# Designing a Nanobody Against a UspA Domain

A tryptophan on a helix is the landmark of this site on a UspA domain-containing protein from *Owenia fusiformis*. Binding effects here, like the structures, are calculated rather than measured.

Target sequence: MATQSNGRIVVIPVDSSDHAARAFNWYIDNIHSSQHRIHIIHVGEPIMPSTGSSLKSFNTEIWEAMLQEESRKAEELISRYTEKIKVLNIEAETYHEFSNNAGHAIVKYSEKHDASMIVMGSRGLGAIRRTFLGSVSDYVLHHANLPVLVIPKKNNAKAT

Starting nanobody: QVQLVETGGGLVQAGGSLRLSCAASGSTSSILIYGWFRQAPGKEREFVATIYSGDGATYYADSVKGRFTISRDNGKNMVYLQMHSLKPEDTAIYYCAAVSLPSPNSARIYIYWGQGTQVTVSS

Backbone model:
């Protein structure tokens, strides 16, 4: 049941990178209005056991603790954005999940909620140096059926 | 709560094949990852294979890559480990595992383990 049909949902995927922070800040500074509702989402990839790891890096108790720490870090990340949103007095929701394909999770979430647009950085953690787009933003651009705004890094390094 | 029950273990000659099954019950919709692990006598439990519940991506330990296949039957909440070209070094108790995030927006992750099934590969 839709209780408010005229709000525009903007999905902003975040991670701990400067790229995500830049995209969020740019959206706030240039696009956001009282007609928008922000959905901050984070998709984490759980730490998997490795066959090449030393015996110290694998133990079932250690693996469980590492997974819990990844979840705690995700919650802390979300809280930092929630606090910023509160200071700005903006209506927002937050969500996080774990997946090995963050782009797919972002697209699926955005479609489920009938988002008006997705706003993201050109890169995130683990971005490939030789491309302008990281794997997540590349996936989202190729698979989303809604507007996608990709915020690149400022081009200050080229000017010097 | 998630319960995991392994079946299909047994004695097999080197070069043979076995298929292990893991039946998952309870709150299975929140499971992110299913996996197989094994523990040989005197060794620590080691990773064998995992499958993501979402897109079905699979990962394997180097020691089993090309010989073992993890798969799942989403309709029956079953996870399988098909083992071919078995070696005496594959002798171990094999455990099914599931990683679950049982409530939306919760940071709490749970790992569930089965009781294991014995695989013995004779030379």
């Amino acid at each position: 049941m839709a209780t408010q049909s005229n709000g525009r949902i903007v999905v902003i995927p975040v991670d701990s990178s400067d790229h995500a922070a830049r995209a969020f800040n740019w959206y706030i500074d240039n696009i956001h209005s009282s007609q928008h509702r922000i959905h901050i989402i984070h998709v984490g990839e759980p730490i998997m056991p490795s066959t090449g790891s030393s015996l110290k890096s694998f133990n079932t108790e250690i693996w469980e603790a590492m997974l819990q720490e990844e979840s705690r870090k995700a919650e802390e990340l979300i809280s930092r954005y929630t606090e910023k949103i509160k200071v700005l007095n903006i209506e927002a929701e937050t969500y996080h999940e774990f997946s090995n394909n963050a782009g797919h999770a972002i697209v699926k979430y955005s479609e489920k909620h009938d988002a008006s647009m997705i706003v993201m950085g050109s890169r995130g953690l683990g971005a490939i140096r030789r491309t302008f787009l990281g794997s997540v933003s590349d996936y989202v651009l190729h698979h989303a059926n809604l507007p996608v705004l990709v915020i690149p890094k400022k081009n200050n390094a080229k000017a010097t | 709560q998630v319960q995991l029950v392994e079946t299909g273990g047994g004695l097999v000659q080197a070069g043979g094949s076995l298929r292990l099954s893991c039946a998952a019950s309870g709150s299975t919709s929140s499971i992110l990852i299913y996996g197989w692990f094994r523990q040989a006598p005197g060794k620590e439990r080691e990773f064998v294979a995992t499958i993501y519940s979402g897109d079905g991506a699979t990962y394997y330990a180097d020691s089993v890559k090309g010989r073992f296949t993890i798969s799942r039957d989403n309709g029956k909440n079953m996870v399988y480990l098909q083992m071919h070209s078995l070696k005496p070094e594959d002798t171990a108790i094999y455990y099914c595992a599931a990683v679950s995030l049982p409530s939306p927006n919760s940071a709490r992750i749970y790992i569930y383990w089965g009781q294991g099934t014995q695989v013995t590969v004779s030379s």

Numbering is sequential along each chain, not an antibody scheme. At the start, binder Phe37, Val99 and Ile111 lie against that tryptophan, target Trp63, while CDR2 covers the loop around target Met48. Each round mutates the template, the best binder so far.

## Round 1

With p.Ala57Gln in CDR2 and p.Ile111Trp in CDR3, predicted binding is weaker. Ala57 only grazes target Asn100, whereas Ile111 rests on target Trp63 and Glu64. The bulky indole may not fit there, but the variant cannot be placed reliably, and neither mutation is tested alone.

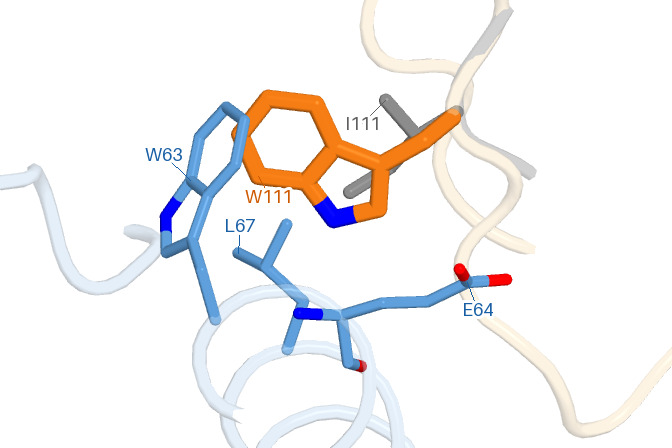
Mutation p.Ile111Trp on the earlier pose, near target Trp63, Glu64 and Leu67 (old side chain gray, new orange, target blue). In every panel, a dashed line is a polar contact in that particular model; the text goes by what most predictions agree on, which may be fewer bonds.

## Round 2

The CDR2 mutation p.Thr50Gly is expected to enhance affinity and enters the template. Position 50 nearly loses touch with target Met48, but binder Tyr52 gains a hydrogen bond to the target's Pro46 backbone, and binder Leu101 reaches target Phe98. The benefit may lie in how these neighbours settle.

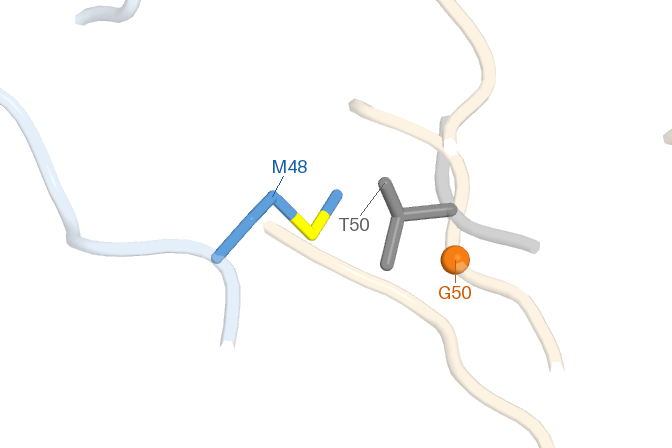
Mutation p.Thr50Gly beside target Met48.

## Round 3

Predicted binding is improved by p.Pro102Thr and p.Asn105Gly in CDR3, and both are kept. Neither proline nor threonine at 102 holds the target. Glycine gives up Asn105's packing on target Tyr95 and His96 and its hydrogen bond to the latter's backbone. The contacts do not explain the gain.

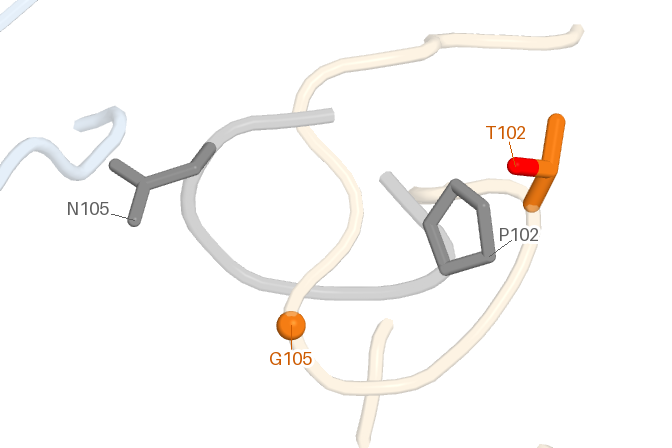
Mutations p.Asn105Gly and p.Pro102Thr, with the old binder on the new pose.

## Round 4

After p.Ile111Leu in CDR3, predicted binding is essentially unchanged. Leucine keeps isoleucine's contacts with target Trp63 and Glu64, though not Leu67, suggesting that either aliphatic shape serves. The template retains isoleucine.

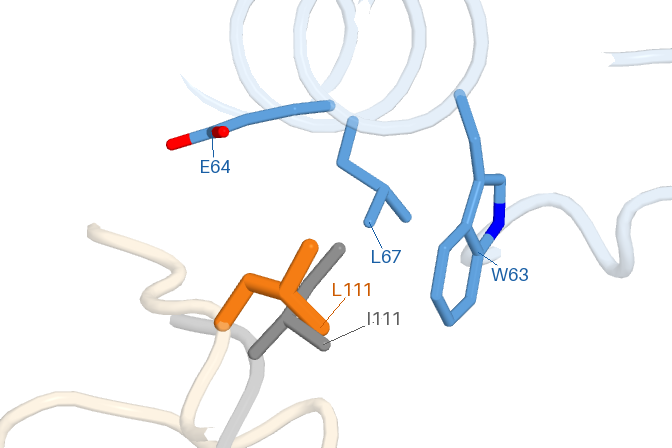
Mutation p.Ile111Leu near target Trp63, Glu64 and Leu67.

## Round 5

The CDR2 mutation p.Tyr59Leu is predicted to diminish binding. Tyrosine spans target Met48 and Thr51, while leucine reaches only Met48. Binder Leu32 and Phe47 also let go of target Pro46 and Ser50, respectively. Leucine is probably too short to cover this loop.

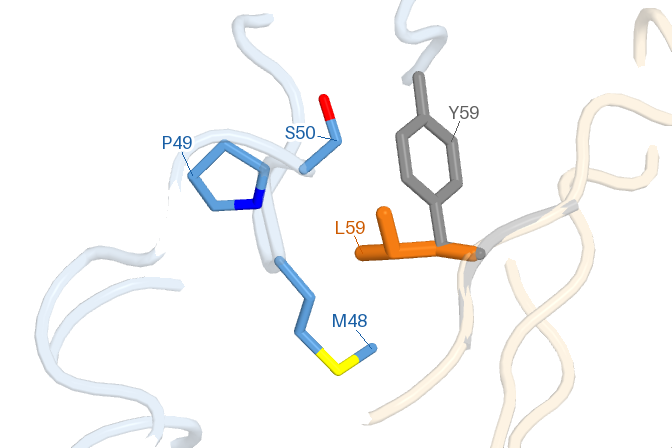
Mutation p.Tyr59Leu near target Met48, Pro49 and Ser50, with the old binder on the new pose.

## Round 6

A variant with p.Val99Phe and p.Ile111Gly in CDR3 is expected to be a weaker binder. Phenylalanine keeps target Trp63 but trades Leu67 for Phe58 and Thr60, while glycine abandons all of Ile111's packing. The nanobody docks differently, perhaps because of added bulk, lost hydrophobic surface, or both.

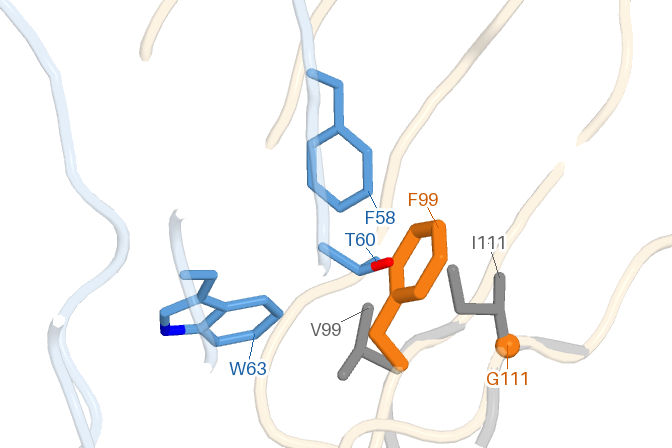
Mutations p.Val99Phe and p.Ile111Gly with target Phe58, Thr60 and Trp63, the old binder overlaid on the new pose.

## Round 7

The CDR3 mutation p.Tyr110Arg leaves predicted binding about level and is not retained. Tyrosine merely brushes target Gln68, and arginine finds no lasting partner. Binder Arg108 gains packing on target Glu75, while binder Leu32 and Phe47 lose contacts. Position 110 appears peripheral.

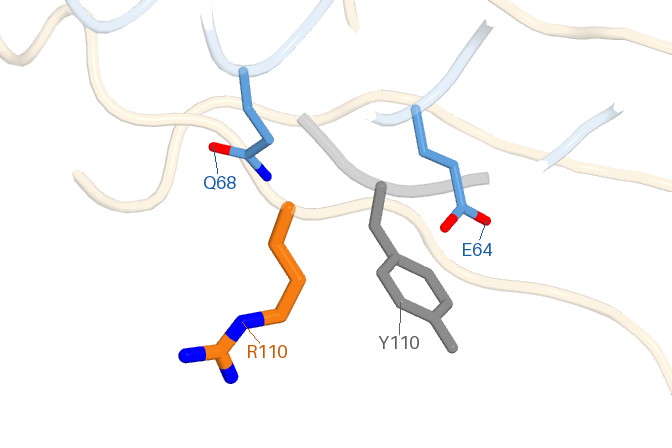
Mutation p.Tyr110Arg near target Glu64 and Gln68.

## Round 8

Predicted binding is reduced with p.Tyr52Asn and p.Asp55Gly in CDR2. Tyr52 packs against target Pro46, Met48 and Asn100 and hydrogen-bonds to the Pro46 backbone. Asparagine engages only target Asn100, to which glycine loses Asp55's hydrogen bond. The pose changes, plausibly because the loop has less to hold it.

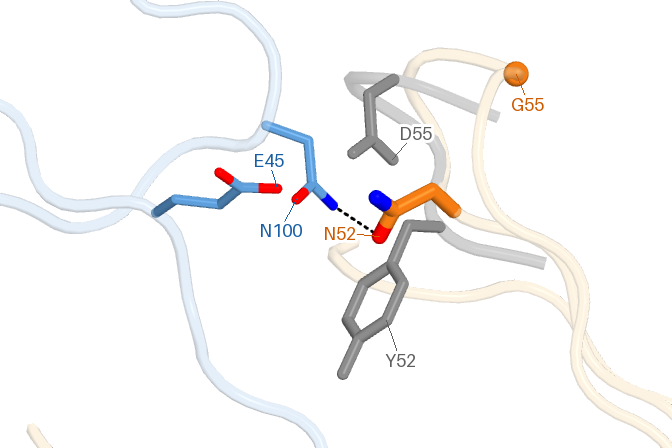
Mutations p.Tyr52Asn and p.Asp55Gly near target Glu45 and Asn100, with the old binder on the new pose.

## Round 9

With p.Gly50Thr in CDR2 and p.Arg108Leu in CDR3, predicted binding is stronger, and both join the template. Restored Thr50, like glycine, hardly meets target Met48. Leucine packs against target Glu75, which arginine only skimmed, so opposite charges need not make a useful pair.

The pose shifts. Binder Arg45 gains a backbone hydrogen bond with target Thr60, and binder Tyr52 now meets target Phe98 and bonds to the Ile47 backbone. Binder Leu32 and Ile33 leave target Pro46. Since glycine won earlier, the preference at 50 may depend on context.

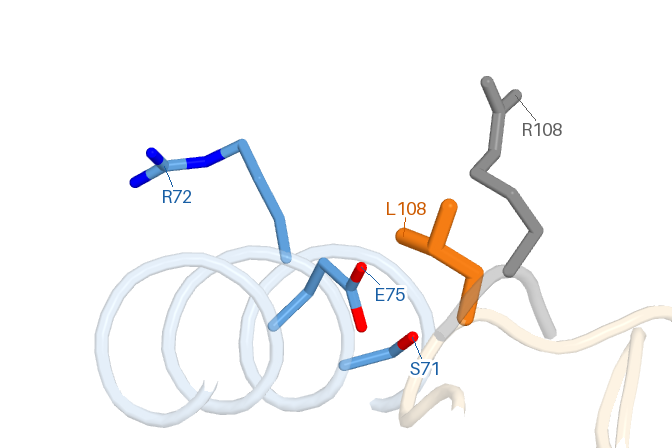
Mutation p.Arg108Leu near target Ser71, Arg72 and Glu75, with the old binder on the new pose.

## Round 10

Together, p.Pro104Asn and p.Ala107Pro in CDR3 are expected to reduce affinity sharply. Pro104 has no stable contact, but Ala107 nestles against target Ala74, Glu75 and His96, its backbone hydrogen-bonding to Ser71 and Glu75. Proline lacks an amide hydrogen and could disrupt this arrangement, although no reliable pose emerges to check.

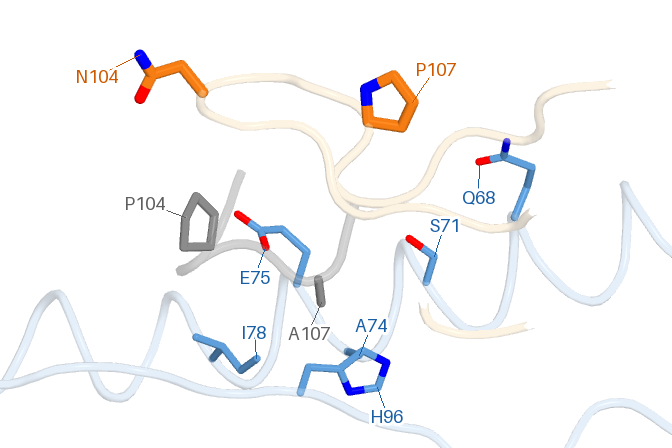
Mutations p.Ala107Pro and p.Pro104Asn on the earlier pose, with target Ser71, Ala74, Glu75 and His96.

## Round 11

Predicted binding is much weaker with p.Tyr52Lys in CDR2 and p.Gly105Tyr in CDR3. Lysine forms a salt bridge with target Glu97 and bonds to the Phe98 backbone, but forfeits the ring's packing on Pro46 and Phe98. Tyr105 loses glycine's backbone hydrogen bond to target Thr94. The pose moves, and binder Tyr59 and Ala97 lose contacts. The new polar bonds apparently cannot compensate.

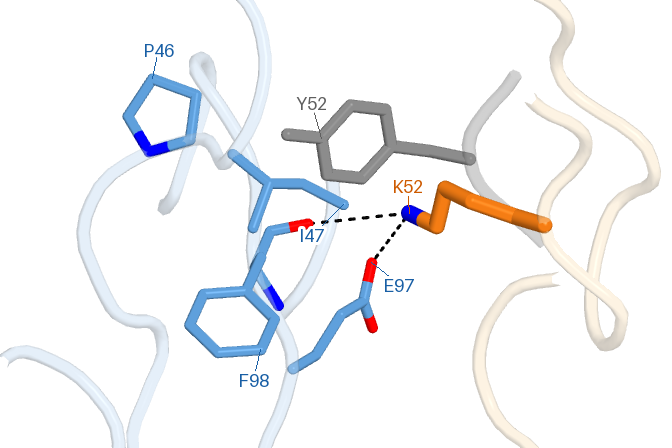
Mutation p.Tyr52Lys among target Pro46, Ile47, Glu97 and Phe98.

## Round 12

The pair p.Gly54Ser in CDR2 and p.Tyr110Asn in CDR3 is predicted to boost binding and is carried forward. Serine preserves glycine's backbone hydrogen bond to target Lys108, adding packing on Glu97 and a hydrogen bond to the Phe98 backbone. Position 110 stays unengaged, and binder Ile111 slips off target Trp63. The hydroxyl offers a plausible explanation, though serine is never tested alone.

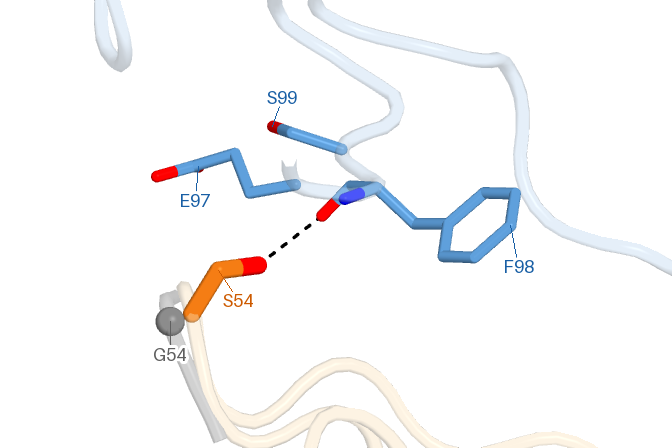
Mutation p.Gly54Ser beside target Glu97, Phe98 and Ser99.

## Round 13

Predicted binding barely moves with p.Ser100Ala and p.Ser103Arg in CDR3, so the template stands. Neither serine holds the target, nor does alanine. Arginine forms a salt bridge with target Glu75, without evident benefit.

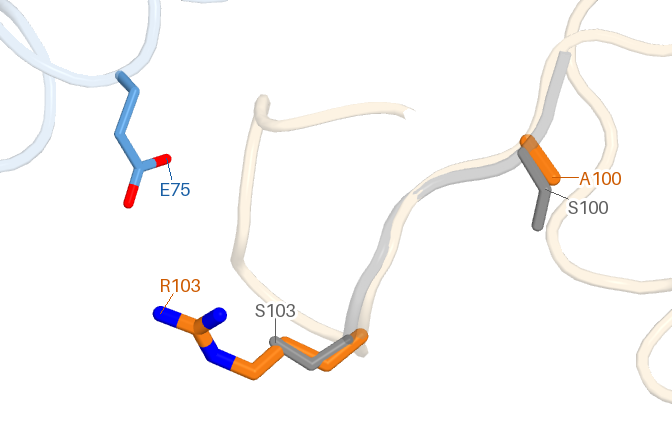
Mutations p.Ser103Arg and p.Ser100Ala, with target Glu75.

## Round 14

Combining p.Tyr59Phe in CDR2 with p.Leu101Phe in CDR3 is expected to reduce affinity. Phe59 still covers target Pro46 and Met48 but lacks the hydroxyl that bonds to Asn100. Phe101 leans on target His96, which leucine only brushed, while binder Ile33 loses target Phe98. Either mutation could be responsible.

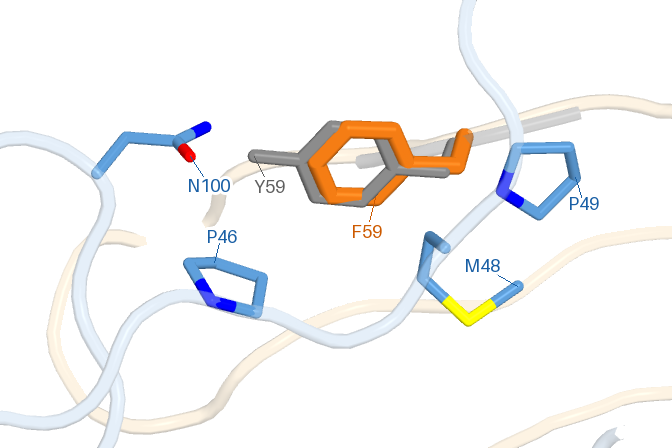
Mutation p.Tyr59Phe near target Pro46, Met48 and Asn100.

## Round 15

With p.Tyr52Pro and p.Asp55Asn in CDR2, the nanobody is expected to be a far weaker binder. Proline keeps none of tyrosine's contacts, and position 55 swaps its hydrogen bond from target Ser99 to His104. Binder Ser54 gains a bond to target Glu97 but loses those to Phe98 and Lys108. Removing the ring probably unsettles the loop.

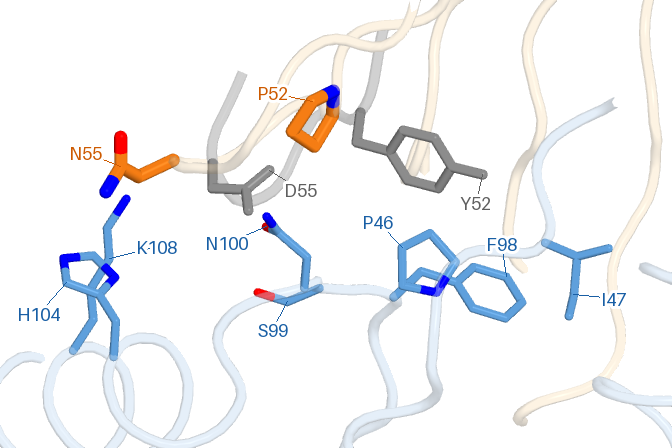
Mutations p.Asp55Asn and p.Tyr52Pro with target Pro46, Phe98, Ser99 and His104.

## Round 16

Predicted binding is greatly reduced by p.Gly105Asp and p.Ala107Ile in CDR3. Aspartate loses glycine's bond to target Thr94 and brings negative charge near Glu93. Isoleucine reaches target Ile78 but loses alanine's packing on Ala74 and backbone bond to Glu75. Binder Arg45, Ser106 and Ile109 also shed hydrogen bonds. Repulsion and crowding may both contribute.

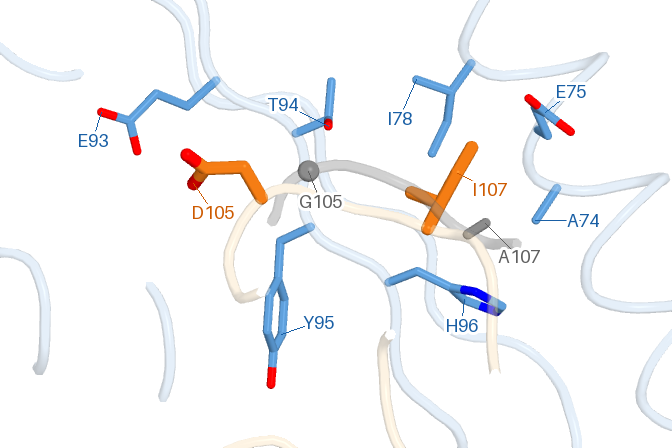
Mutations p.Ala107Ile and p.Gly105Asp near target Ala74, Glu75, Ile78 and Glu93.

## Round 17

Alone, p.Ser103Arg in CDR3 leaves predicted binding essentially unchanged and is not kept. Where serine makes no steady contact, arginine again pairs with target Glu75. The cost of desolvating and ordering the side chain may cancel the attraction.

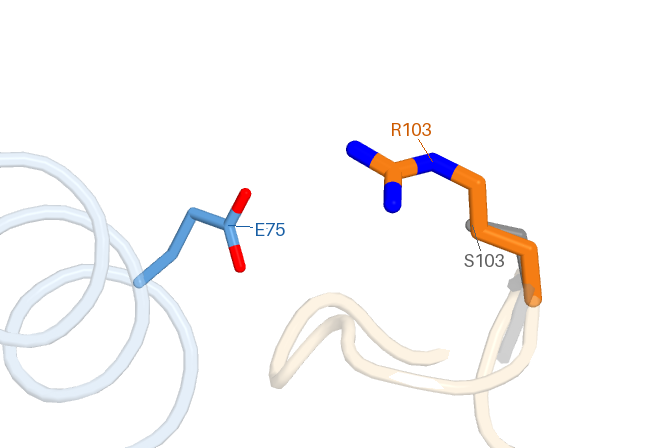
Mutation p.Ser103Arg beside target Glu75.

## What the target wants

The best design is the template from round 12, with a confidently modelled interface and far stronger predicted binding than the start. It carries p.Gly54Ser, p.Pro102Thr, p.Asn105Gly, p.Arg108Leu and p.Tyr110Asn.

Final nanobody: QVQLVETGGGLVQAGGSLRLSCAASGSTSSILIYGWFRQAPGKEREFVATIYSSDGATYYADSVKGRFTISRDNGKNMVYLQMHSLKPEDTAIYYCAAVSLTSPGSALINIYWGQGTQVTVSS

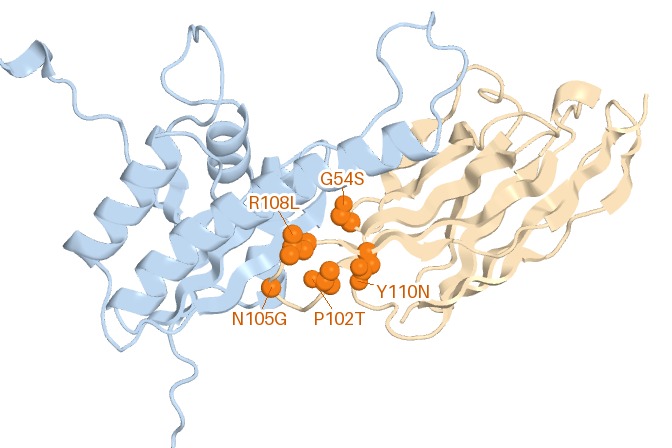
The final complex, target pale blue and binder pale orange, with side chains that differ from the start as orange spheres.

The predictions favor hydrophobic cover for target Trp63, supplied by binder Phe37, Ala97, Val99 and Trp113, with a medium aliphatic residue nearby at 111. The framework's Arg45 and Phe47 add backbone hydrogen bonds to target Thr60 and Phe58.

In CDR2, they favor tyrosines at 52 and 59, which combine ring packing around target Pro46 with hydrogen bonding, alongside small polar Ser54 and Asp55. In CDR3, they favor Gly105 and Ala107, whose backbones bond to the target, with aliphatic Leu108 and Ile109 against its helix. Binder positions 100, 103 and 110 appear tolerant.

The modelled losses, mostly from paired mutations, argue against replacing either CDR2 tyrosine, putting bulk or negative charge at 105, using proline or a branched side chain at 107, or moving to extremes of size at 111. An added salt bridge is not, by itself, enough to improve predicted binding.